Interviewer: The target is an addiction module antidote protein of the HigA family, from Burkholderiales; the sequence may be one domain of it.
Target sequence: MTPMHNPPHPGAVLSDWLEGLDGITITAFAAHLGVTRATLSRILNGHASITPDIAIRLEEALGASREMWCGMQMAYDLWIAAQKPRKRIEPLARPATAVKKEDTTGA
Starting binder, an 86-residue minibinder: SDEELVKEVKKKVKKYGDKVKVEMKGKLLIVDISKKGVNLKQMKKIAEKAKKTVIKAAKKGGYRIKEVDIMIAKSGKMLMMLVKFV

In silico complex, binder last:
């Protein structure tokens, strides 16, 4: 069993992209996205999440899908949450035939 | 290994640009390609070729791909490819 990798905060990916554009300023990019500089700065530093609204704006501006942005954020959030101490939750019992989601096909 | 994939991908995509950067962070492979003297239409074609090359290299390395996205600068001078593995 392989432990999960430490996924990057999507803000770090966005920061790398912005560096590739010959140093476009945070202020200029925030204006382009229609958000405040403070909002964008917190995202770039990993102190705020990429919300679905921001993911949509990023897709329009940059091309990477809202699903990719949100997916990176979810992976990061899940990793962080999994690092915290947690109370075990017992699974609920289900009848054996209640769900037909088993992958029993050999193909 | 991740290091072997990064080296292989960098080698295979070097022909697509003047500057190429490849790194792996967790289960995310990041490929940056910059090229002078191309427009957006030309960079879109480069991106399609690079995507096929990267996917082939990753699968050969034993990686299972979940998602691939590509961002292309409006100028057409650079792209960033994001490859998320299972």
């Amino acid at each position: 069993m392989t432990p999960m990798h430490n996924p990057p905060h999507p803000g770090a990916v966005l920061s790398d992209w912005l560096e590739g554009l010959d140093g476009i300023t945070i202020t200029a990019f925030a204006a382009h996205l229609g958000v405040t500089r403070a909002t964008l700065s917190r995202i770039l530093n990993g102190h705020a999440s990429i919300t679905p609204d921001i993911a949509i704006r990023l897709e329009e501006a940059l091309g990477a899908s809202r699903e990719m942005w949100c997916g990176m954020q979810m992976a990061y959030d899940l990793w962080i949450a999994a690092q915290k101490p947690r109370k075990r939750i017992e699974p609920l019992a289900r009848p054996a035939t209640a769900v037909k989601k088993e992958d029993t096909t050999g193909a | 290994s991740d290091e072997e994939l990064v080296k292989e991908v960098k080698k295979k995509v070097k022909k697509y640009g003047d500057k190429v950067k490849v790194e792996m962070k967790g289960k995310l492979l990041i490929v940056d390609i910059s090229k002078k003297g191309v427009n957006l239409k030309q960079m879109k074609k480069i991106a399609e070729k690079a995507k096929k090359t990267v996917i082939k290299a990753a699968k050969k390395g034993g990686y299972r791909i979940k998602e691939v996205d590509i961002m292309i600068a409006k100028s057409g001078k650079m792209l960033m490819m994001l490859v998320k593995f299972v």
Every structure and binding effect discussed here is computed, not measured. The first design pairs L28V + L82W. How does it fare?

Designer: It is computed to be unfavorable, so the starting binder stays the baseline. There, L28 on strand 2 rests against target M72, and L82 on strand 4 against target V13 and M68. The new model has no trustworthy placement, so its contacts can't be read. One inference is size: valine is smaller than leucine, and tryptophan much larger.

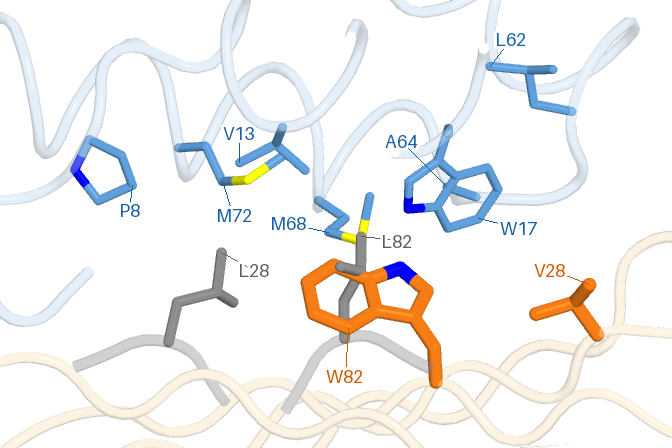
L82W and L28V in orange over the old side chains in gray, with target residues including V13, M68 and M72 in blue. The close-ups each come from a single predicted structure, whose polar contacts are dashed; only those that persist from model to model count as bonds in the text.

Interviewer: Next, I70L + M78T + L82E, again on the starting binder.

Designer: Unfavorable, by the same computation, and not carried forward. In the baseline, M78 on strand 4 covers target W17, G20 and L21, L82 sits against V13 and M68, and I70 on strand 3 only grazes G63. Again the pose is unreliable. L82E probably hurts, since it puts a charge where the target offers greasy side chains, but three changes came together.

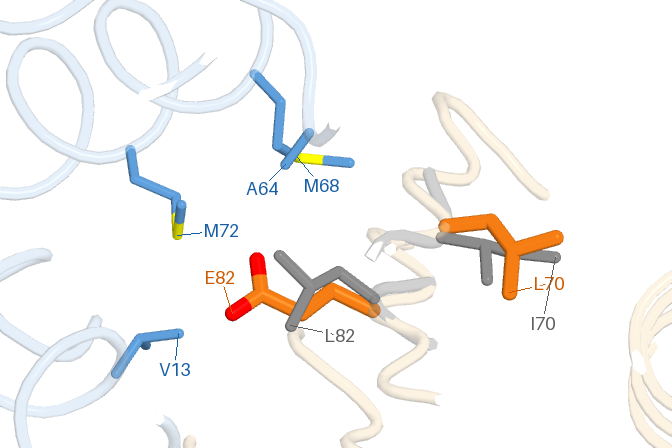
L82E and I70L laid onto the earlier design's pose, near target V13, A64, M68 and M72.

Interviewer: What about E67L + M80I?

Designer: This pair is computed to be unfavorable too; the baseline holds. E67 on strand 3 hydrogen-bonds to target S65 and lies against target M68. M80 on strand 4 packs against target D16 and W17. Leucine cannot make a side-chain hydrogen bond, which may matter at 67. The share due to M80I is unknown.

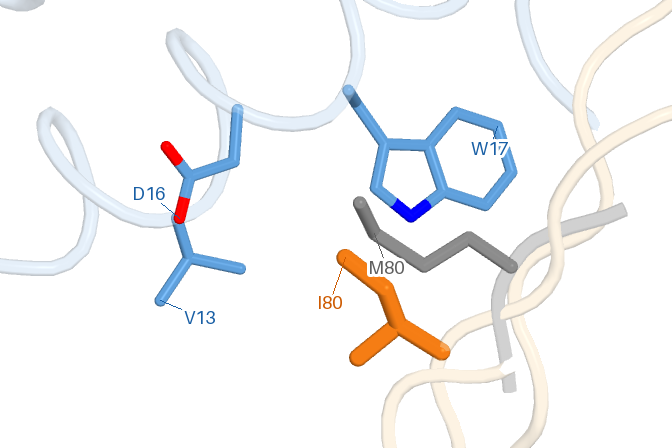
M80I beside target V13, D16 and W17.

Interviewer: And D69N + M80S?

Designer: The baseline survives, as the design is computed to be unfavorable. D69 on strand 3 hydrogen-bonds to both the side chain and the backbone of target S65, and also touches A64 and M68. Asparagine is similar in size but uncharged, while serine is far smaller than the M80 it replaces. Either loss could contribute; the model doesn't separate them.

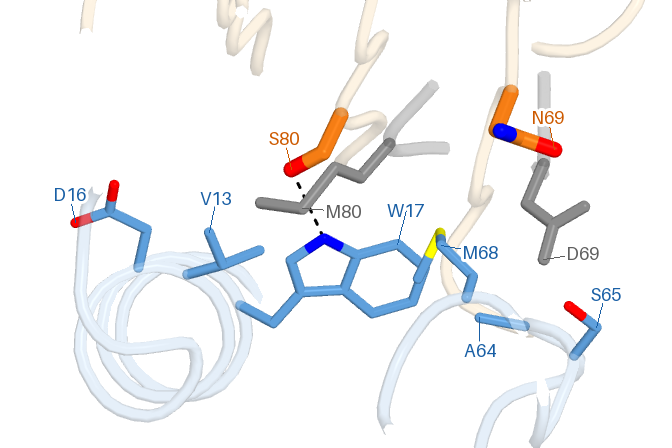
D69N and M80S, with target D16, W17, A64, S65 and M68 among the residues drawn.

Interviewer: I70T + L79V changes two residues at once. Are they important ones?

Designer: By contacts, no, yet the design is computed to be unfavorable and is dropped. I70 merely brushes target G63, and L79 on strand 4 merely brushes W17. So lost target contacts don't readily explain the result. An effect within the binder itself is possible, but the contacts cannot show it.

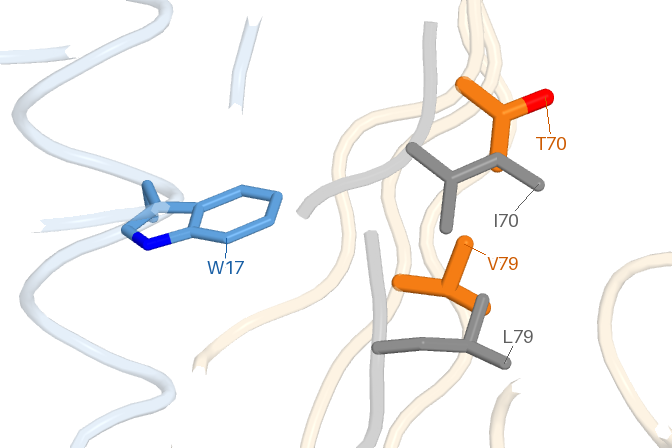
I70T and L79V, drawn with target W17.

Interviewer: Now K25M + K27I + E67N.

Designer: Computed to be unfavorable, with no dependable pose; nothing is kept. K25 on strand 1 leans on target P8, K27 in the following loop reaches target M4, and E67 bonds to S65. Asparagine is polar like glutamate but shorter, so it may not reach S65 as well. The two lysine replacements remain possible culprits.

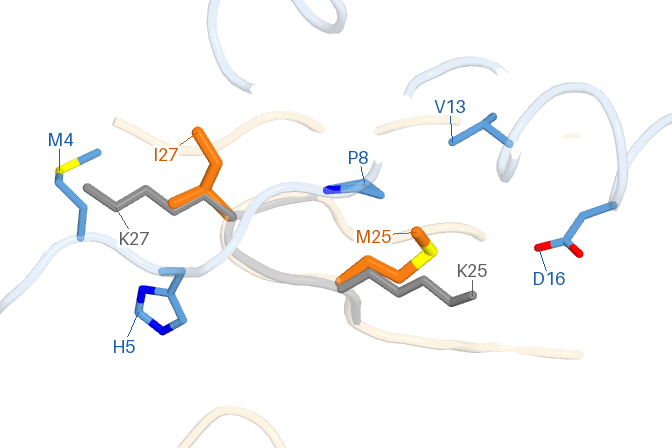
K25M and K27I laid onto the earlier design's pose, near target M4, H5, P8, V13 and D16.

Interviewer: G26L + L82V?

Designer: That design also comes out as unfavorable in the computation, leaving the baseline unchanged. G26, in the loop after strand 1, lightly touches target H5, and L82 fills space beside V13 and M68. Valine stays greasy but is smaller, so it may fill that space less well. G26L adds bulk in a loop, and its own effect is unresolved.

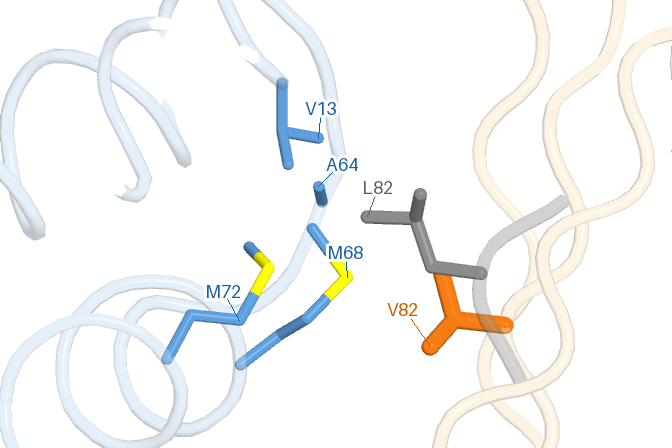
L82V beside target V13, A64, M68 and M72.

Interviewer: L82V returns in the next design, with V68Y + M71F.

Designer: The trio is computed to be unfavorable, and the baseline stands. M71 on strand 3 is the broadest greasy contact, touching target W17, L62, A64 and W69. V68, on the same strand, only skims M68. Phenylalanine is greasy too, but rigid where methionine is flexible, which may suit that surface less. No single change can be blamed.

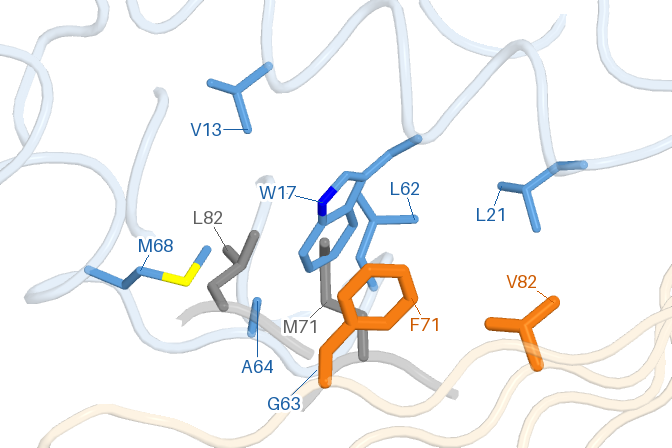
M71F and L82V, with target V13, W17, L62, A64 and M68 among the residues drawn.

Interviewer: Would a smaller residue at 71 do better, as in I70L + M71V?

Designer: Not here: the pair is computed to be unfavorable and is set aside. Valine is shorter than methionine, so it probably covers less of target W17, L62, A64 and W69. I70L seems a smaller matter by contacts, as I70 scarcely reaches G63, but it isn't tested alone.

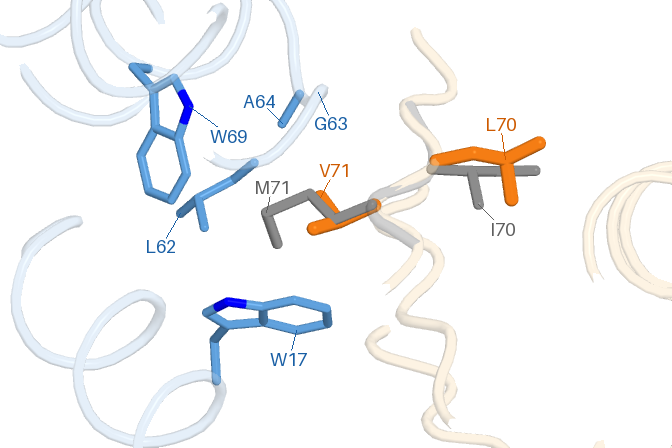
M71V and I70L laid onto the earlier design's pose, near target W17, L62, G63, A64 and W69.

Interviewer: V68Y + I70M leaves M71 alone.

Designer: Even so, it is computed to be unfavorable, and the baseline is kept. Both original residues have only marginal contact with the target, V68 with M68 and I70 with G63. The contacts therefore don't explain the result, and the new pose is too uncertain to help.

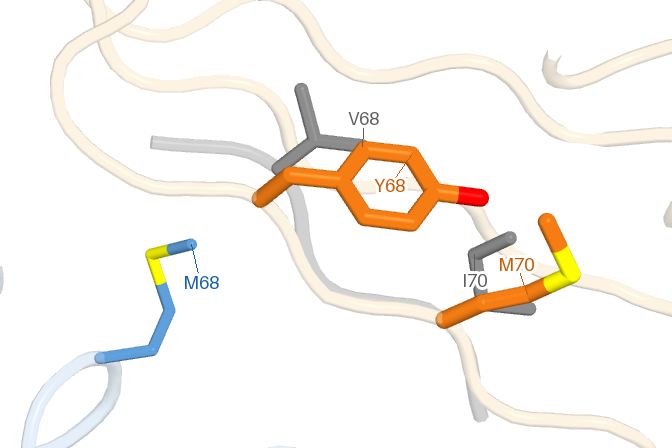
I70M and V68Y near target M68.

Interviewer: K27Y + L28K puts an aromatic ring in the loop and a charge on strand 2.

Designer: The prediction is unfavorable, so neither is retained. K27 touches target M4, and L28 packs against M72. A lysine at 28 brings a positive charge to a greasy neighbor, a plausible cost. What K27Y does by itself is unclear.

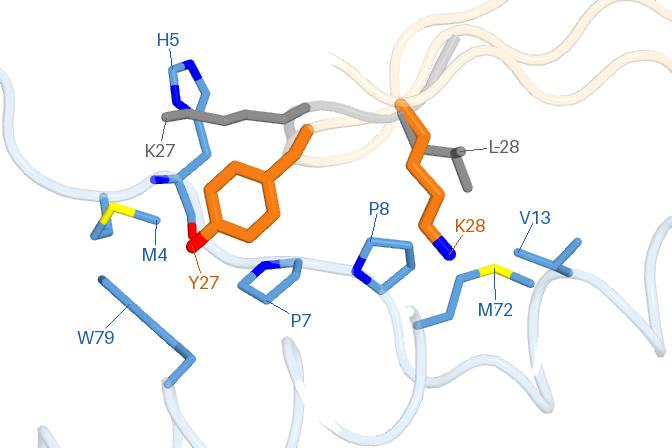
L28K and K27Y laid onto the earlier design's pose, with target M4, P8, M72 and W79 among the residues drawn.

Interviewer: L28F + M71T + M80I keeps position 28 greasy.

Designer: It is still computed to be unfavorable, and the baseline doesn't move. All three positions face the target: L28 meets M72, M71 spans W17, L62, A64 and W69, and M80 meets D16 and W17. Threonine is both smaller and more polar than methionine, so M71T likely gives up greasy contact. L28F and M80I could add to the loss.

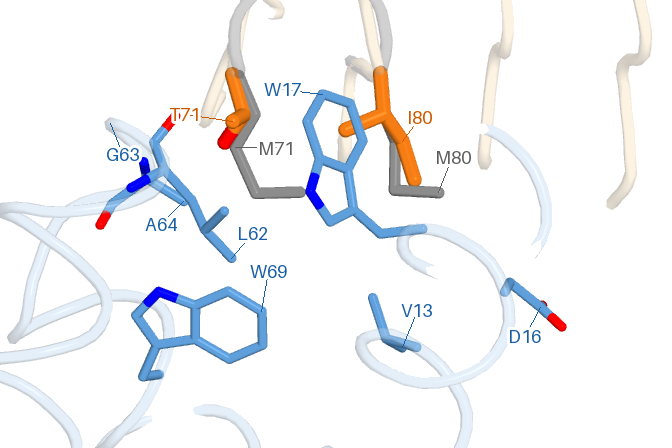
M71T and M80I laid onto the earlier design's pose, near target residues including D16, W17, L62 and W69.

Interviewer: E67D + M71F keeps the acid at 67.

Designer: Keeping the acid isn't enough: the design is computed to be unfavorable and is not adopted. Aspartate has glutamate's charge on a shorter side chain, which may weaken the reach to target S65. M71F changes the broad greasy contact at the same time, so the blame stays shared.

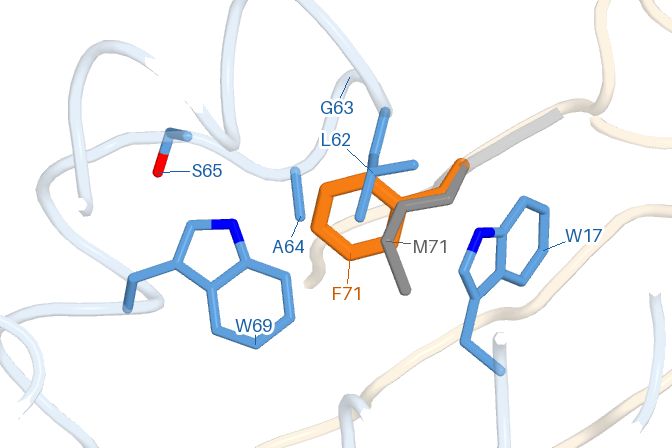
M71F laid onto the earlier design's pose, near target W17, L62, A64, S65 and W69.

Interviewer: Next comes D2E + K25E + V68F.

Designer: This one is computed to be strongly favorable, and all three replacements enter the new baseline. The direct contacts say little about why. E2 on helix 1 and F68 have no lasting target contact, and E25 still rests on P8. Elsewhere, binder K21, itself unchanged, gains a salt bridge with target D16. Those opposite charges may help, but the gain can't be assigned to one replacement.

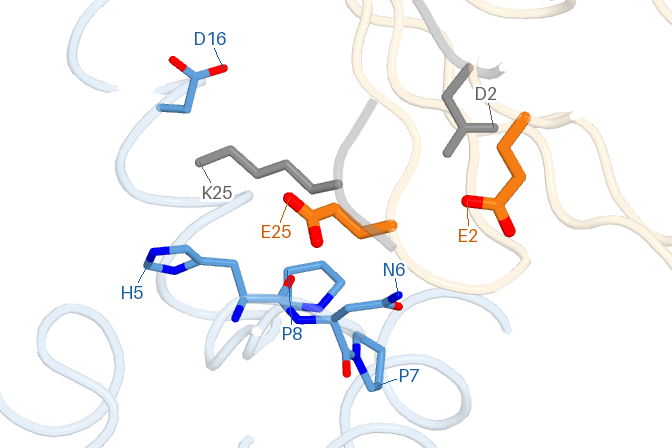
K25E and D2E near target H5, N6, P7, P8 and D16.

Interviewer: On that baseline, E67Q + L79M.

Designer: Computed to be favorable, and both are carried forward. Binder E67 has its hydrogen bond to target S65, but also sits near the target's own E67, a like charge. Q67 keeps the bond and the contact with M68 while shedding the charge, a likely benefit. M79 only grazes W17, as L79 did, though its share isn't isolated.

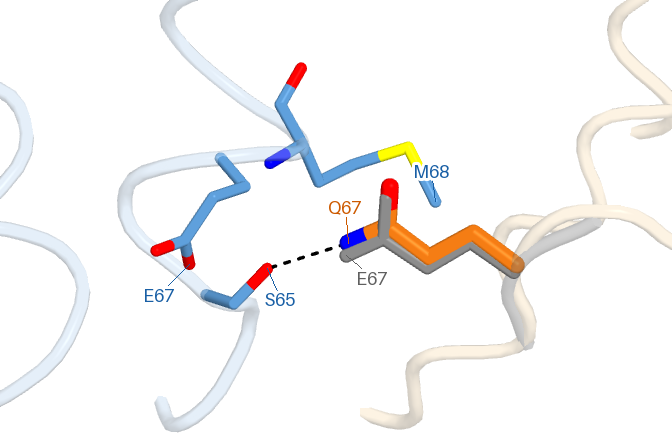
E67Q on the binder, with target S65, E67 and M68.

Interviewer: Then M24F + E25K, which puts the original lysine back at 25.

Designer: It, too, is computed to be favorable, and becomes the baseline. E25 has only loose contact with target H5, N6, P7 and P8, whereas K25 settles against P8. Lysine's long greasy stem may explain that contact. F24 on strand 1, like M24, has no steady target contact, so any help from it would be indirect. One blemish is that binder E23 now sits near D16, a like charge.

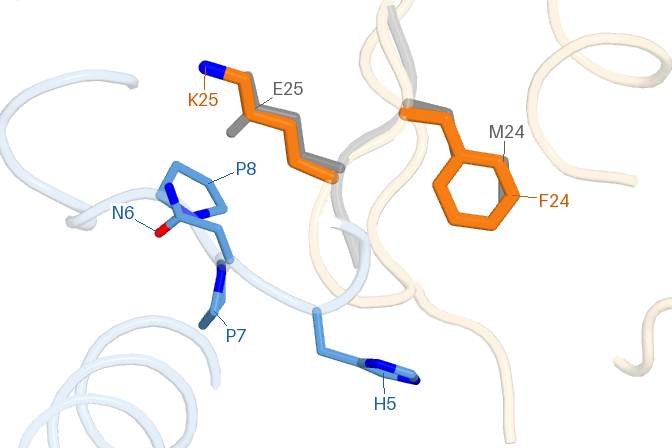
E25K and M24F near target H5, N6, P7 and P8.

Interviewer: M78R + K84M swaps a greasy residue for a charged one, and the reverse.

Designer: The exchange is computed to be favorable, and both replacements are kept. R78's side chain hydrogen-bonds to the backbone of target D16 and W17 while still packing on W17 and G20; contact with L21 goes. On the same strand, M84 touches M68 and M72, where K84 met only M68. Arginine plausibly suits 78 by being both long and polar. The E23–D16 clash of charges also disappears, but the two effects aren't separated.

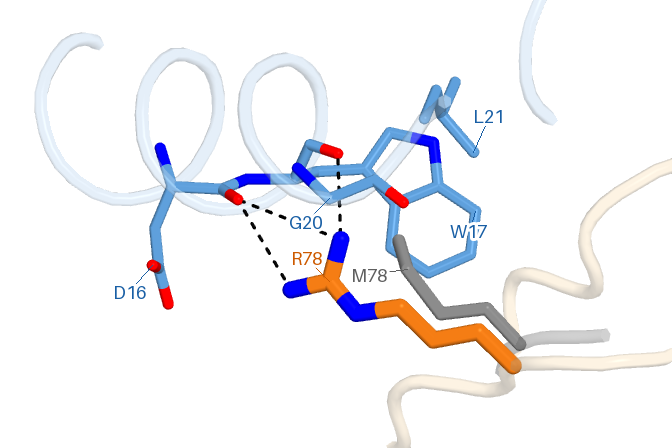
M78R near target D16, W17, G20 and L21.

Interviewer: And F68Y + D69L + R78V?

Designer: Computed to be strongly unfavorable; the baseline stays. D69 has its hydrogen bonds to target S65, and R78 its bonds to the backbone of D16 and W17. Leucine and valine side chains can make neither, a likely reason for the drop. F68Y, at a spot that barely meets M68, can't be judged separately.

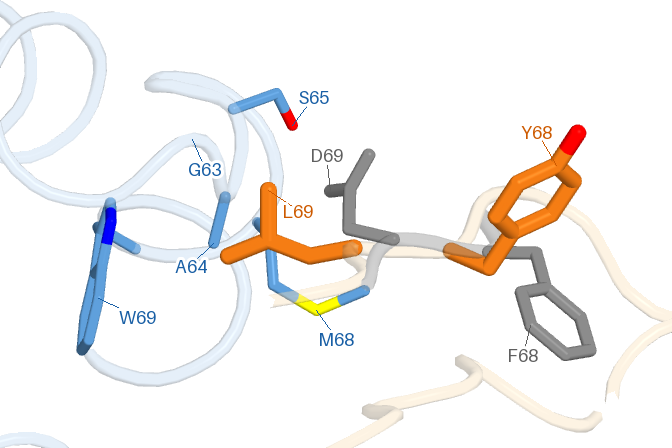
D69L and F68Y laid onto the earlier design's pose, near target G63, A64, S65, M68 and W69.

Interviewer: So which design is best overall?

Designer: The one completed by M78R + K84M, predicted to be far better than the start. It also carries D2E, M24F, E67Q, V68F and L79M, with K25 as it began.
Final binder: SEEELVKEVKKKVKKYGDKVKVEFKGKLLIVDISKKGVNLKQMKKIAEKAKKTVIKAAKKGGYRIKQFDIMIAKSGKRMMMLVMFV

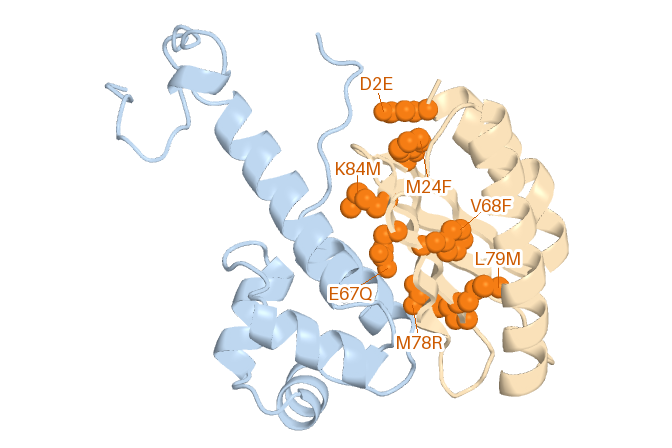
The whole final complex, target pale blue and binder pale orange, with side chains that differ from the start as orange spheres.

Interviewer: What does this target want from a binder?

Designer: The predictions favor greasy side chains on strands 2 to 4: L28 against target P8 and M72, M71 across W17, L62, A64 and W69, M80 on W17, L82 on V13 and M68, and M84 on M68 and M72. No replacement tried at 28, 71, 80 or 82 appears in a favorable design, though each was tested in company.

Beside that surface, they favor precise polar contacts. D69 bonds to S65, and neither N nor L is supported there. At 67, Q keeps the S65 bond without the charge; L, N and D all sit in unfavorable designs. At 78, long, polar R looks better than T or V.

Charge needs care: the predictions favor avoiding acids near target D16 and E67, and charges against the greasy patch. Finally, light contact doesn't mean freedom to change. Designs altering I70 all fare badly, and at 68, F is carried in a favorable design while Y never is, for reasons the contacts leave open.